Biochemist: Which surface of the target does this minibinder cover?

Structural biologist: The target is a nuclear transport factor 2 family protein from Streptomyces, possibly one domain of it. The binder covers two helical stretches and neighbouring loops, a mix of hydrophobic, polar and charged side chains. The structures and outcomes here come from a structural model, so they are plausible predictions that no measurement has checked.

Biochemist: The target sequence is MMNATPTHTPRAGELATKIVEAAGDPDTIASLISEDVTWWITPSIPAEIMESVTHGREAMRENLRRVFSTLYQTGTVRTVVHDAITEGNLGAARWTMTGKFANGALFENDYALWVEAKDGLVVRVWEYTDMAHSTAQSQAGIQS

The starting binder is MEELKKLIDKLTEDERFMIRVFFYLFYPLAKDVDELLKMHKRFFQLDPEEAEKYDDVLEEIYKNKDDFFKELKK

A model of the two together, with the target as the first chain:
């Protein structure tokens, strides 16, 4: 038995934190979101290249699996949650993710995750990051 | 566009995703298609056989780049 789960309904900020801590684990993230979830990310590139809004748990599970298995080296992603807040059904977490791109180059990105909770699951996600910084790190990785 | 569709149809969904993301991010940095192919090989650490698999589709995307981006911006 790895963990004893608390008997209370998780607060929205706790759900946000759990999602962040499960980065690289699409199945765990899928267990925290509702079947009809909407997951929005900062729309920095055309949706046809990389979706900025995903509808549904299974679509999100597949998108997460694809991202973490193609763009990054498996097992290298780490997250640090700096703080989290809860206000009613809304929650937020501020966090940093580090890891290695497919070519082994290091990255470090800061994020904010905003969530809406219902019945112990996340029904809405807004994910914010500095896409200019993220893109520049990807591009610099070719030069190393 | 018909040749591009044929080449894309031979790819898995993961391969299509990787190529779309790669092309969008690195096309502006490449002077020509030859440089783009080298960037692709380096970014994913592809050996020569792996790189050959994708070179045709990347060349076809590059040849049709205006139409490719135009269709994505609908």

How do they meet?

Structural biologist: The binder's second helix runs from the target's Arg65 and Arg66, past Ile49, to Gln139. Its third helix reaches the target's Ile142, and its fifth touches Glu48. Each variant is compared with the best design so far.

Biochemist: What happens with Asp14→Glu, Leu29→Tyr and Phe44→Ala in the binder?

Structural biologist: Predicted affinity is far lower, and the binder cannot be placed reliably. Asp14 forms salt bridges with the target's Arg65 and Arg66, Leu29 rests on Gln139, and Phe44 grazes Thr70 and Ala102. Glutamate keeps the charge but reaches farther, which may matter, though any of the edits could be responsible.

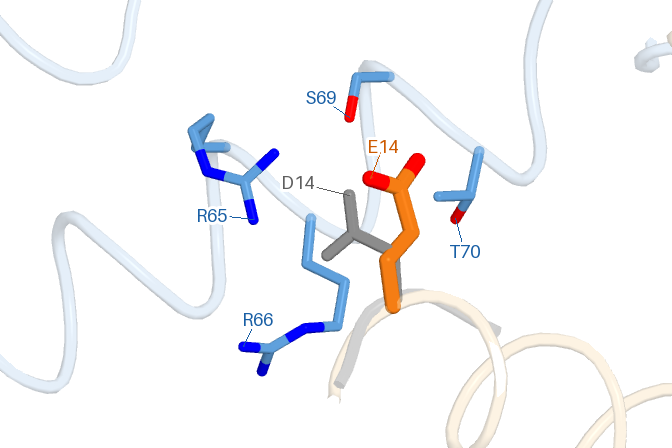
Asp14→Glu laid onto the earlier pose near the target's Arg65, Arg66 and Thr70, with the old side chain gray, the new one orange and target residues blue. Throughout, dashed lines are the polar contacts of just the one model drawn; some don't hold up in repeat predictions, and the text doesn't count them.

Biochemist: And Asp14→Trp, Met18→Asn and Phe26→Ser?

Structural biologist: The predicted effect is negative, with no dependable pose. Tryptophan cannot form Asp14's salt bridges, while small polar residues probably give up Met18's packing against the target's Thr70 and Phe26's against Ser138, Gln139 and Ile142.

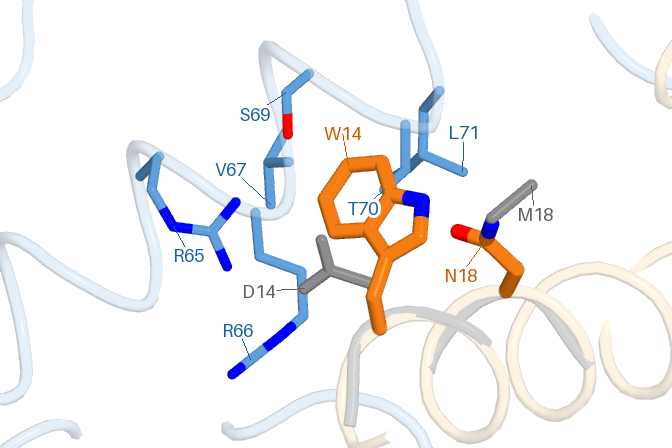
Asp14→Trp and Met18→Asn laid onto the earlier pose beside the target's Arg65, Arg66 and Thr70.

Biochemist: What about Glu13→Lys, Arg20→His and Leu72→Tyr?

Structural biologist: Predicted affinity drops sharply, and the binder's placement becomes uncertain. Glu13 pairs with the target's Arg66, Arg20 lies against Ile49, and Leu72 against Glu48. A charge reversal arrives with two changes of shape, so their effects cannot be separated.

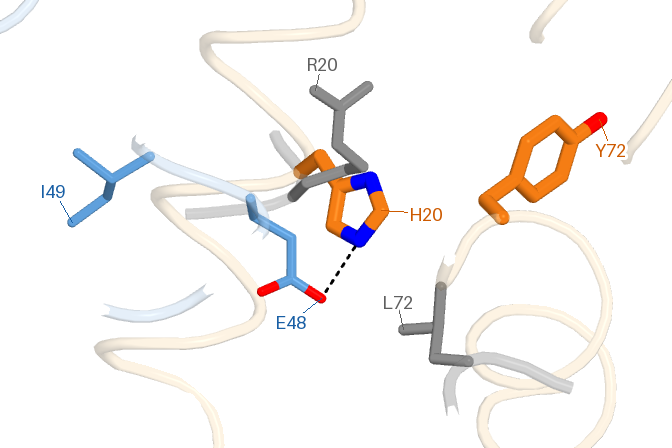
Arg20→His and Leu72→Tyr beside the target's Glu48 and Ile49.

Biochemist: How do Asp14→Tyr, Leu25→His and Phe43→Trp fare?

Structural biologist: The predicted effect is strongly negative, and no clear pose emerges. Position 14 loses its charge again. Leu25 sits against the target's Thr135, with a backbone hydrogen bond to Gln139, and Phe43 against Ile142. A polar ring and a larger ring may fit those sites poorly.

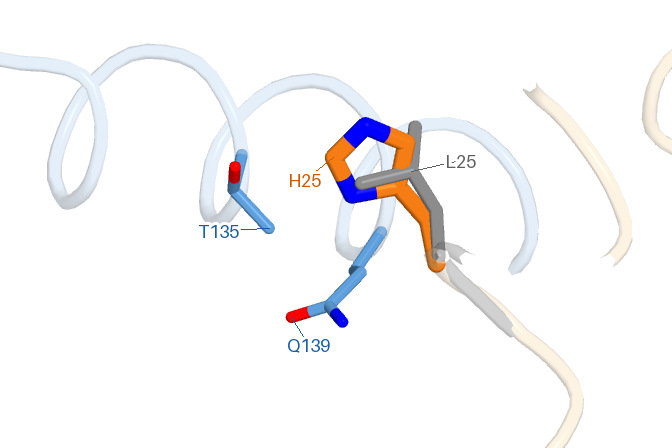
Leu25→His laid onto the earlier pose near the target's Thr135 and Gln139.

Biochemist: Suppose the edits are Glu13→Tyr and Asp14→Phe.

Structural biologist: Predicted affinity is much lower, with the pose unresolved. Both acids lie near the target's Glu62, so removing them could ease repulsion, but both also pair with target arginines. Losing those salt bridges, or adding two rings, seems to cost more.

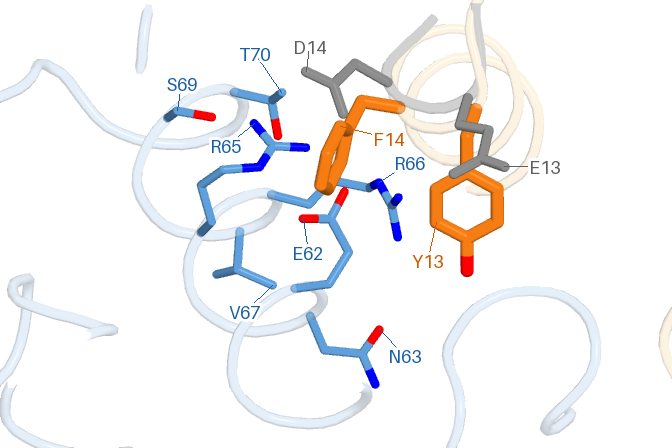
Asp14→Phe and Glu13→Tyr laid onto the earlier pose near the target's Glu62, Arg65 and Arg66.

Biochemist: What do Phe17→Leu, Phe43→Arg and Gln45→Thr do?

Structural biologist: They have a large negative predicted effect and leave the docking uncertain. Phe17 nestles among the target's Met50, Arg66, Val67 and Leu71, a space leucine may underfill. Arginine would bring charge to hydrophobic Ile142, and threonine may be too short for Gln45's hydrogen bond to the target's Asn103 backbone.

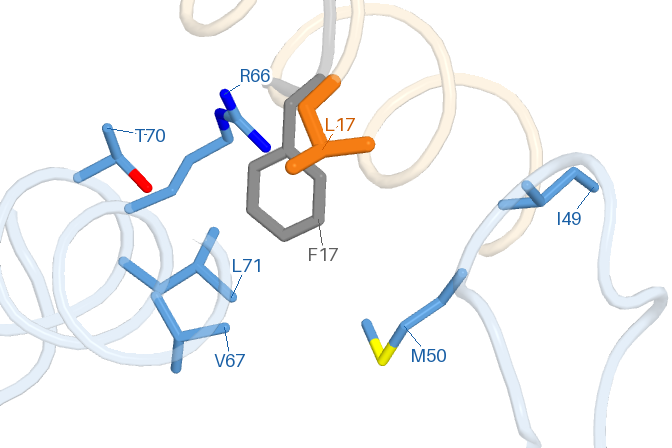
Phe17→Leu laid onto the earlier pose among the target's Met50, Arg66, Val67 and Leu71.

Biochemist: And Arg42→Gln by itself?

Structural biologist: Predicted affinity is higher, making this the best design so far. Arginine only brushes the target's Asn103 and Ile142, whereas glutamine packs against Ile142, perhaps because a shorter, neutral side chain settles there more easily. The binder's Leu25 gains contact with Ser138 as Phe26 loses it, and Gln45's hydrogen bond disappears.

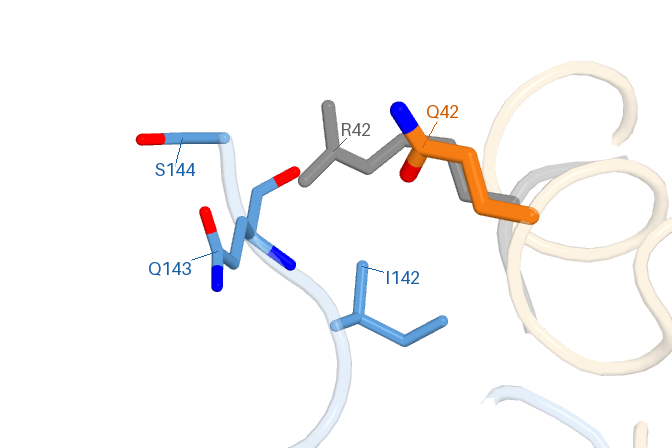
Arg42→Gln near the target's Ile142, Gln143 and Ser144.

Biochemist: With Gln42 in place, what about Glu13→Lys, Gln45→Ala and Phe69→Leu?

Structural biologist: The predicted effect is positive, and all three join the best design so far. Glu13 by now only grazes the target's Arg66, as does lysine. Alanine keeps the contact with Asn103, while Leu69 largely gives up phenylalanine's packing on Glu48 and Ile49. The binder's Gln42 gains a backbone hydrogen bond to Asn103, which may explain the gain, but no single edit can claim it.

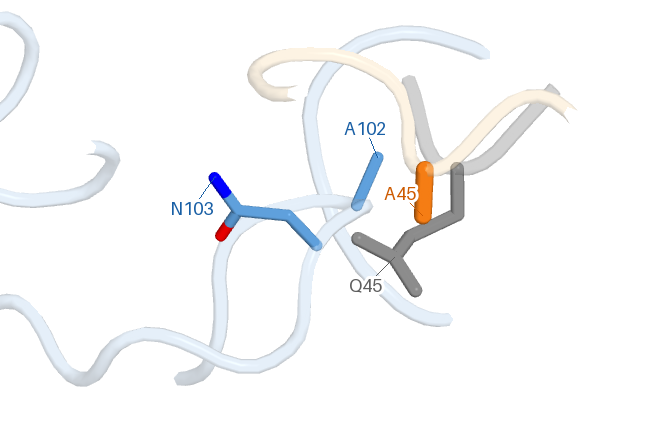
Gln45→Ala beside the target's Ala102 and Asn103.

Biochemist: Next, Lys13→Leu and Phe26→Pro?

Structural biologist: Predicted affinity falls steeply, and the model cannot settle on a pose. Lys13 has little contact to lose, but Phe26 lies against the target's Gln139 and Ile142. Proline removes that ring and can distort a helix, making it the likelier cause.

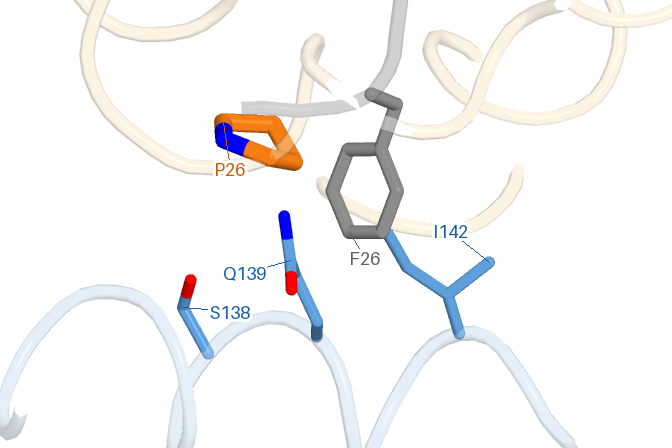
Phe26→Pro near the target's Ser138, Gln139 and Ile142.

Biochemist: What comes of Phe17→Leu, Leu29→Tyr and Gln42→Asn?

Structural biologist: A strongly negative predicted effect, without a trustworthy pose. Leucine again offers less bulk to the patch around the target's Val67, tyrosine may crowd Gln139, and asparagine may fall short of Ile142. The first two edits both appear in earlier setbacks, though never alone.

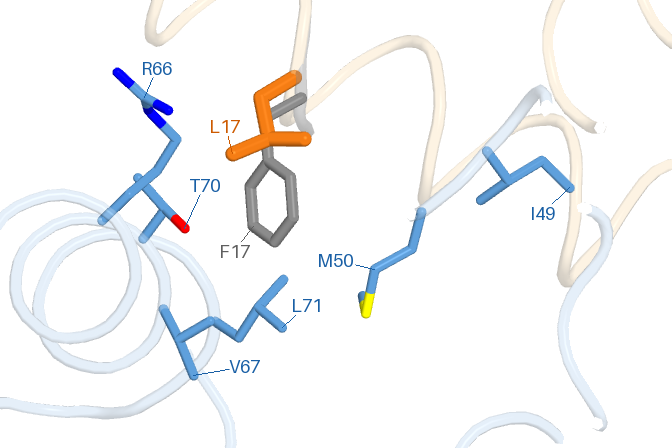
Phe17→Leu laid onto the earlier pose beside the target's Met50, Val67 and Leu71.

Biochemist: And Tyr24→His, Lys31→Asp and Met39→Ala?

Structural biologist: Predicted affinity is lower. Histidine retains tyrosine's contacts with the target's Pro46 and Ile49, and loop position 31 makes no lasting contact either way. Alanine, however, hardly reaches Ile142, which methionine covers. That loss may contribute, even though the binder's Phe26 regains Ser138.

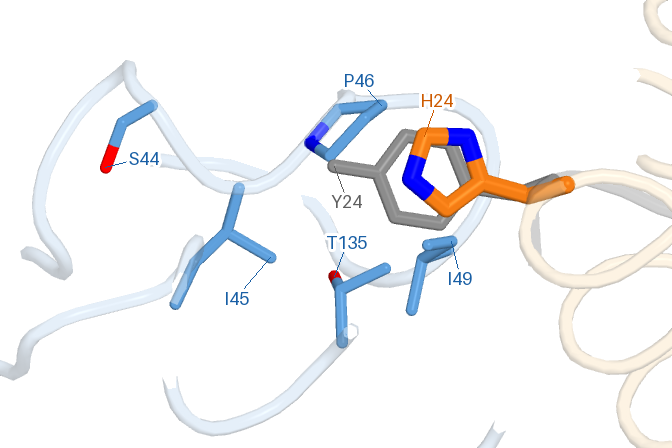
Tyr24→His near the target's Ile45, Pro46 and Ile49.

Biochemist: How about Phe43→Leu with Lys70→Leu?

Structural biologist: The predicted effect is very negative, and the binding pose is in doubt. Phe43 spans the target's Ser138 and Ile142, which leucine may cover less well. Lys70 makes no persistent target contact, but replacing it could affect the binder's fifth helix.

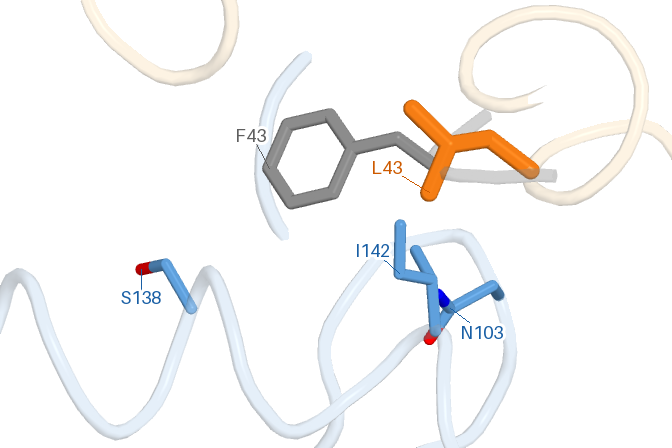
Phe43→Leu laid onto the earlier pose near the target's Asn103, Ser138 and Ile142.

Biochemist: And Gln42→Leu with Lys70→Leu?

Structural biologist: Again predicted affinity is far lower, with no reliable placement. Gln42 links the target's Asn103 and Ile142, and a branched, nonpolar replacement may disturb that arrangement. Since this variant and the previous one share Lys70→Leu, that edit could also account for both results.

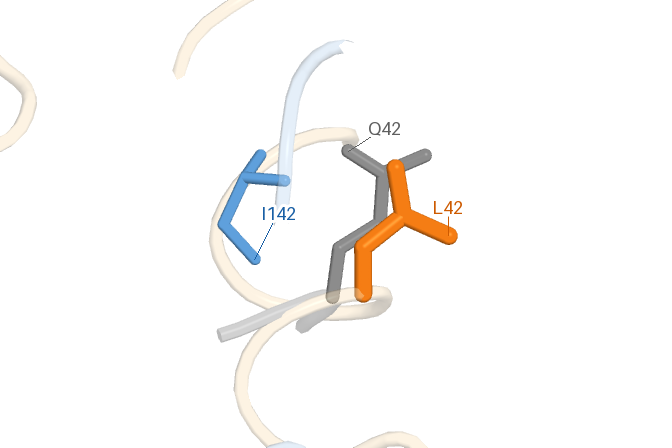
Gln42→Leu next to the target's Ile142.

Biochemist: What about Tyr24→Arg, Phe44→Asn and Lys73→Glu?

Structural biologist: The predicted effect is heavily negative, and no convincing pose remains. Arginine replaces a ring lying on the target's hydrophobic Pro46 and Ile49, and Phe44 has light contacts with Thr70, Leu71 and Ala102 to lose. Lys73 sits against the target's Glu48, which would probably repel a glutamate.

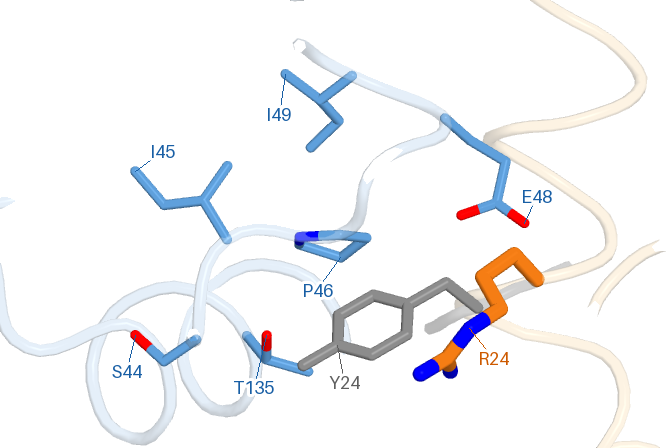
Tyr24→Arg near the target's Pro46, Glu48 and Ile49.

Biochemist: What does Phe26→Leu do alone?

Structural biologist: It lowers predicted affinity. Leucine still touches the target's Gln139 and Ile142, but the binder's Gln42 loses both its packing on Ile142 and its backbone hydrogen bond to Asn103. The ring therefore seems to support neighbouring contacts as well as its own.

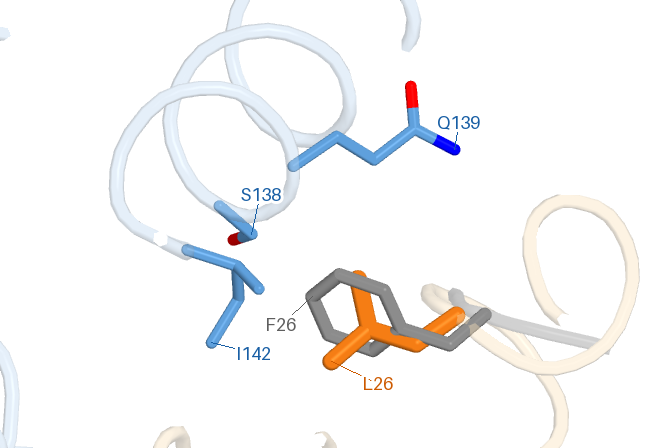
Phe26→Leu beside the target's Ser138, Gln139 and Ile142.

Biochemist: And Phe23→Tyr with Phe68→Ala?

Structural biologist: Predicted affinity rises, and both edits pass into the best design so far. Neither position has a stable target contact before or after, yet the binder's Leu69 now packs against the target's Glu48 and Ile49. A shift within the binder may bring its fifth helix closer, through either edit or both.

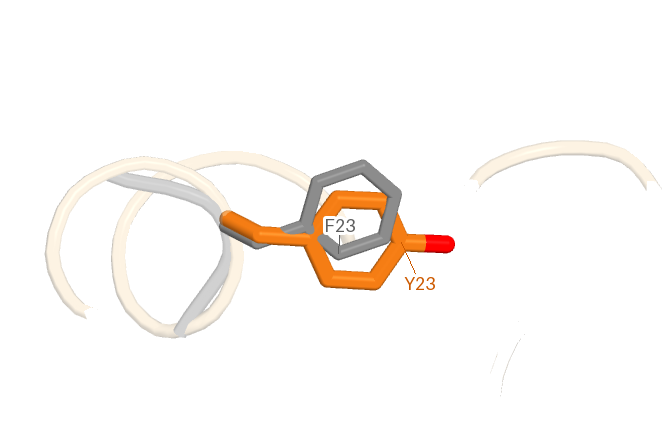
Phe23→Tyr, with no target residue close enough to be drawn.

Biochemist: From there, Leu25→Gln and Met39→Tyr?

Structural biologist: The predicted effect is about neutral, so neither is kept. Glutamine preserves the contacts with the target's Thr135 and Gln139, and hydrogen-bonds to Ser138 where leucine packs. Tyrosine covers Ile142 as methionine does. Elsewhere the binder's Phe26 gains Ser138 and Phe43 gains Phe101, while Tyr24 loses Ile45, so the changes may cancel.

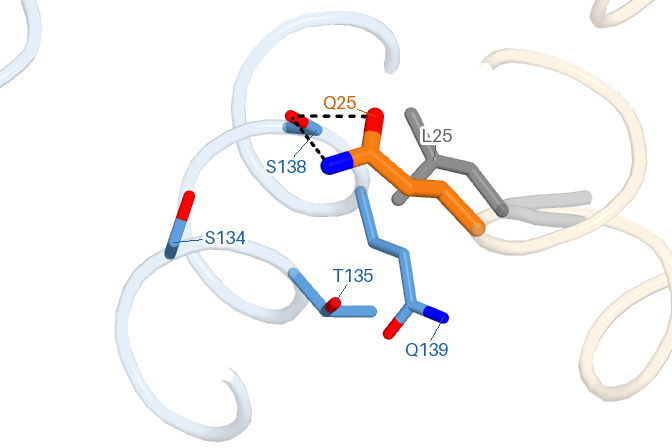
Leu25→Gln near the target's Thr135, Ser138 and Gln139.

Biochemist: What about Val33→Pro, Leu36→Phe and Ala45→Gly?

Structural biologist: Predicted affinity is essentially unchanged, and the edits are left behind. Positions 33 and 36, in the third helix, have no regular target contact in either form. Glycine loosens the contact with the target's Asn103, suggesting that alanine's methyl group adds little.

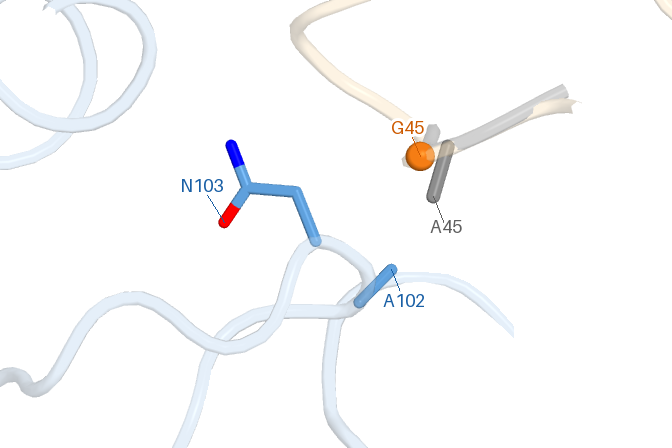
Ala45→Gly beside the target's Ala102 and Asn103.

Biochemist: And Leu4→Lys with Glu15→Gln?

Structural biologist: The predicted effect is negative. Neither position, in the first and second helices, engages the target consistently before or after. The binder's Leu69 loses its packing on the target's Glu48, but the contacts do not reveal why.

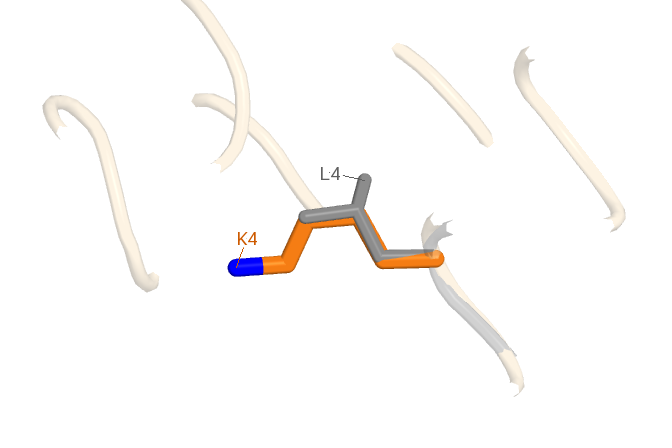
Leu4→Lys, with no target residue near enough to be drawn.

Biochemist: Which design comes out best overall?

Structural biologist: The one carrying Glu13→Lys, Phe23→Tyr, Arg42→Gln, Gln45→Ala, Phe68→Ala and Phe69→Leu. Its predicted affinity is far higher than the starting binder's, and its interface is modelled with confidence.

Its sequence is MEELKKLIDKLTKDERFMIRVFYYLFYPLAKDVDELLKMHKQFFALDPEEAEKYDDVLEEIYKNKDDALKELKK

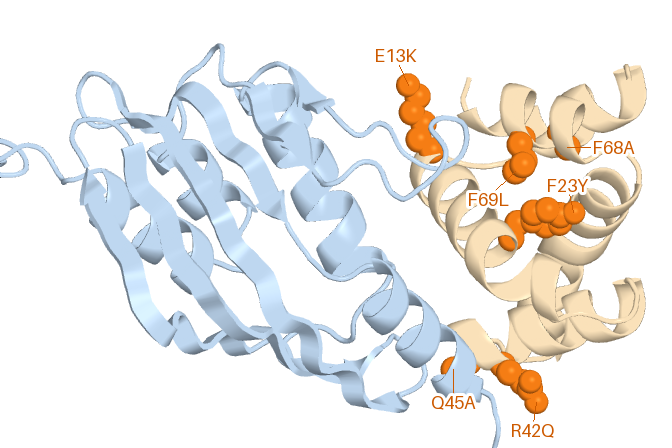
The whole final complex, with the target pale blue, the binder pale orange and side chains that differ from the start as orange spheres.

Biochemist: So what does this target want from a binder?

Structural biologist: The predictions favor a second helix with aspartate at 14 facing the target's Arg65 and Arg66, phenylalanine at 17 against Met50, Val67 and Leu71, and tyrosine at 24 over Ile45, Pro46 and Ile49. Those preferences are inferred from contacts and combined edits. Single edits give firmer support for phenylalanine over leucine at 26 and glutamine over arginine at 42, both beside the target's Ile142. Phe43 and a sizeable side chain at 39 complete that cluster.

Along the target's acidic loop, the final model has the binder's Leu69 against Glu48 and Ile49, and Lys73 forming a salt bridge with Glu51. Position 13 need not be acidic, 25 can be leucine or glutamine, and 45 can be small.

The predictions argue against replacing Asp14, shrinking the rings at 17, 26 and 43, or placing charge against the hydrophobic patches or an acid beside the target's Glu48. Positions away from the interface also need care, since editing them can move predicted affinity in either direction.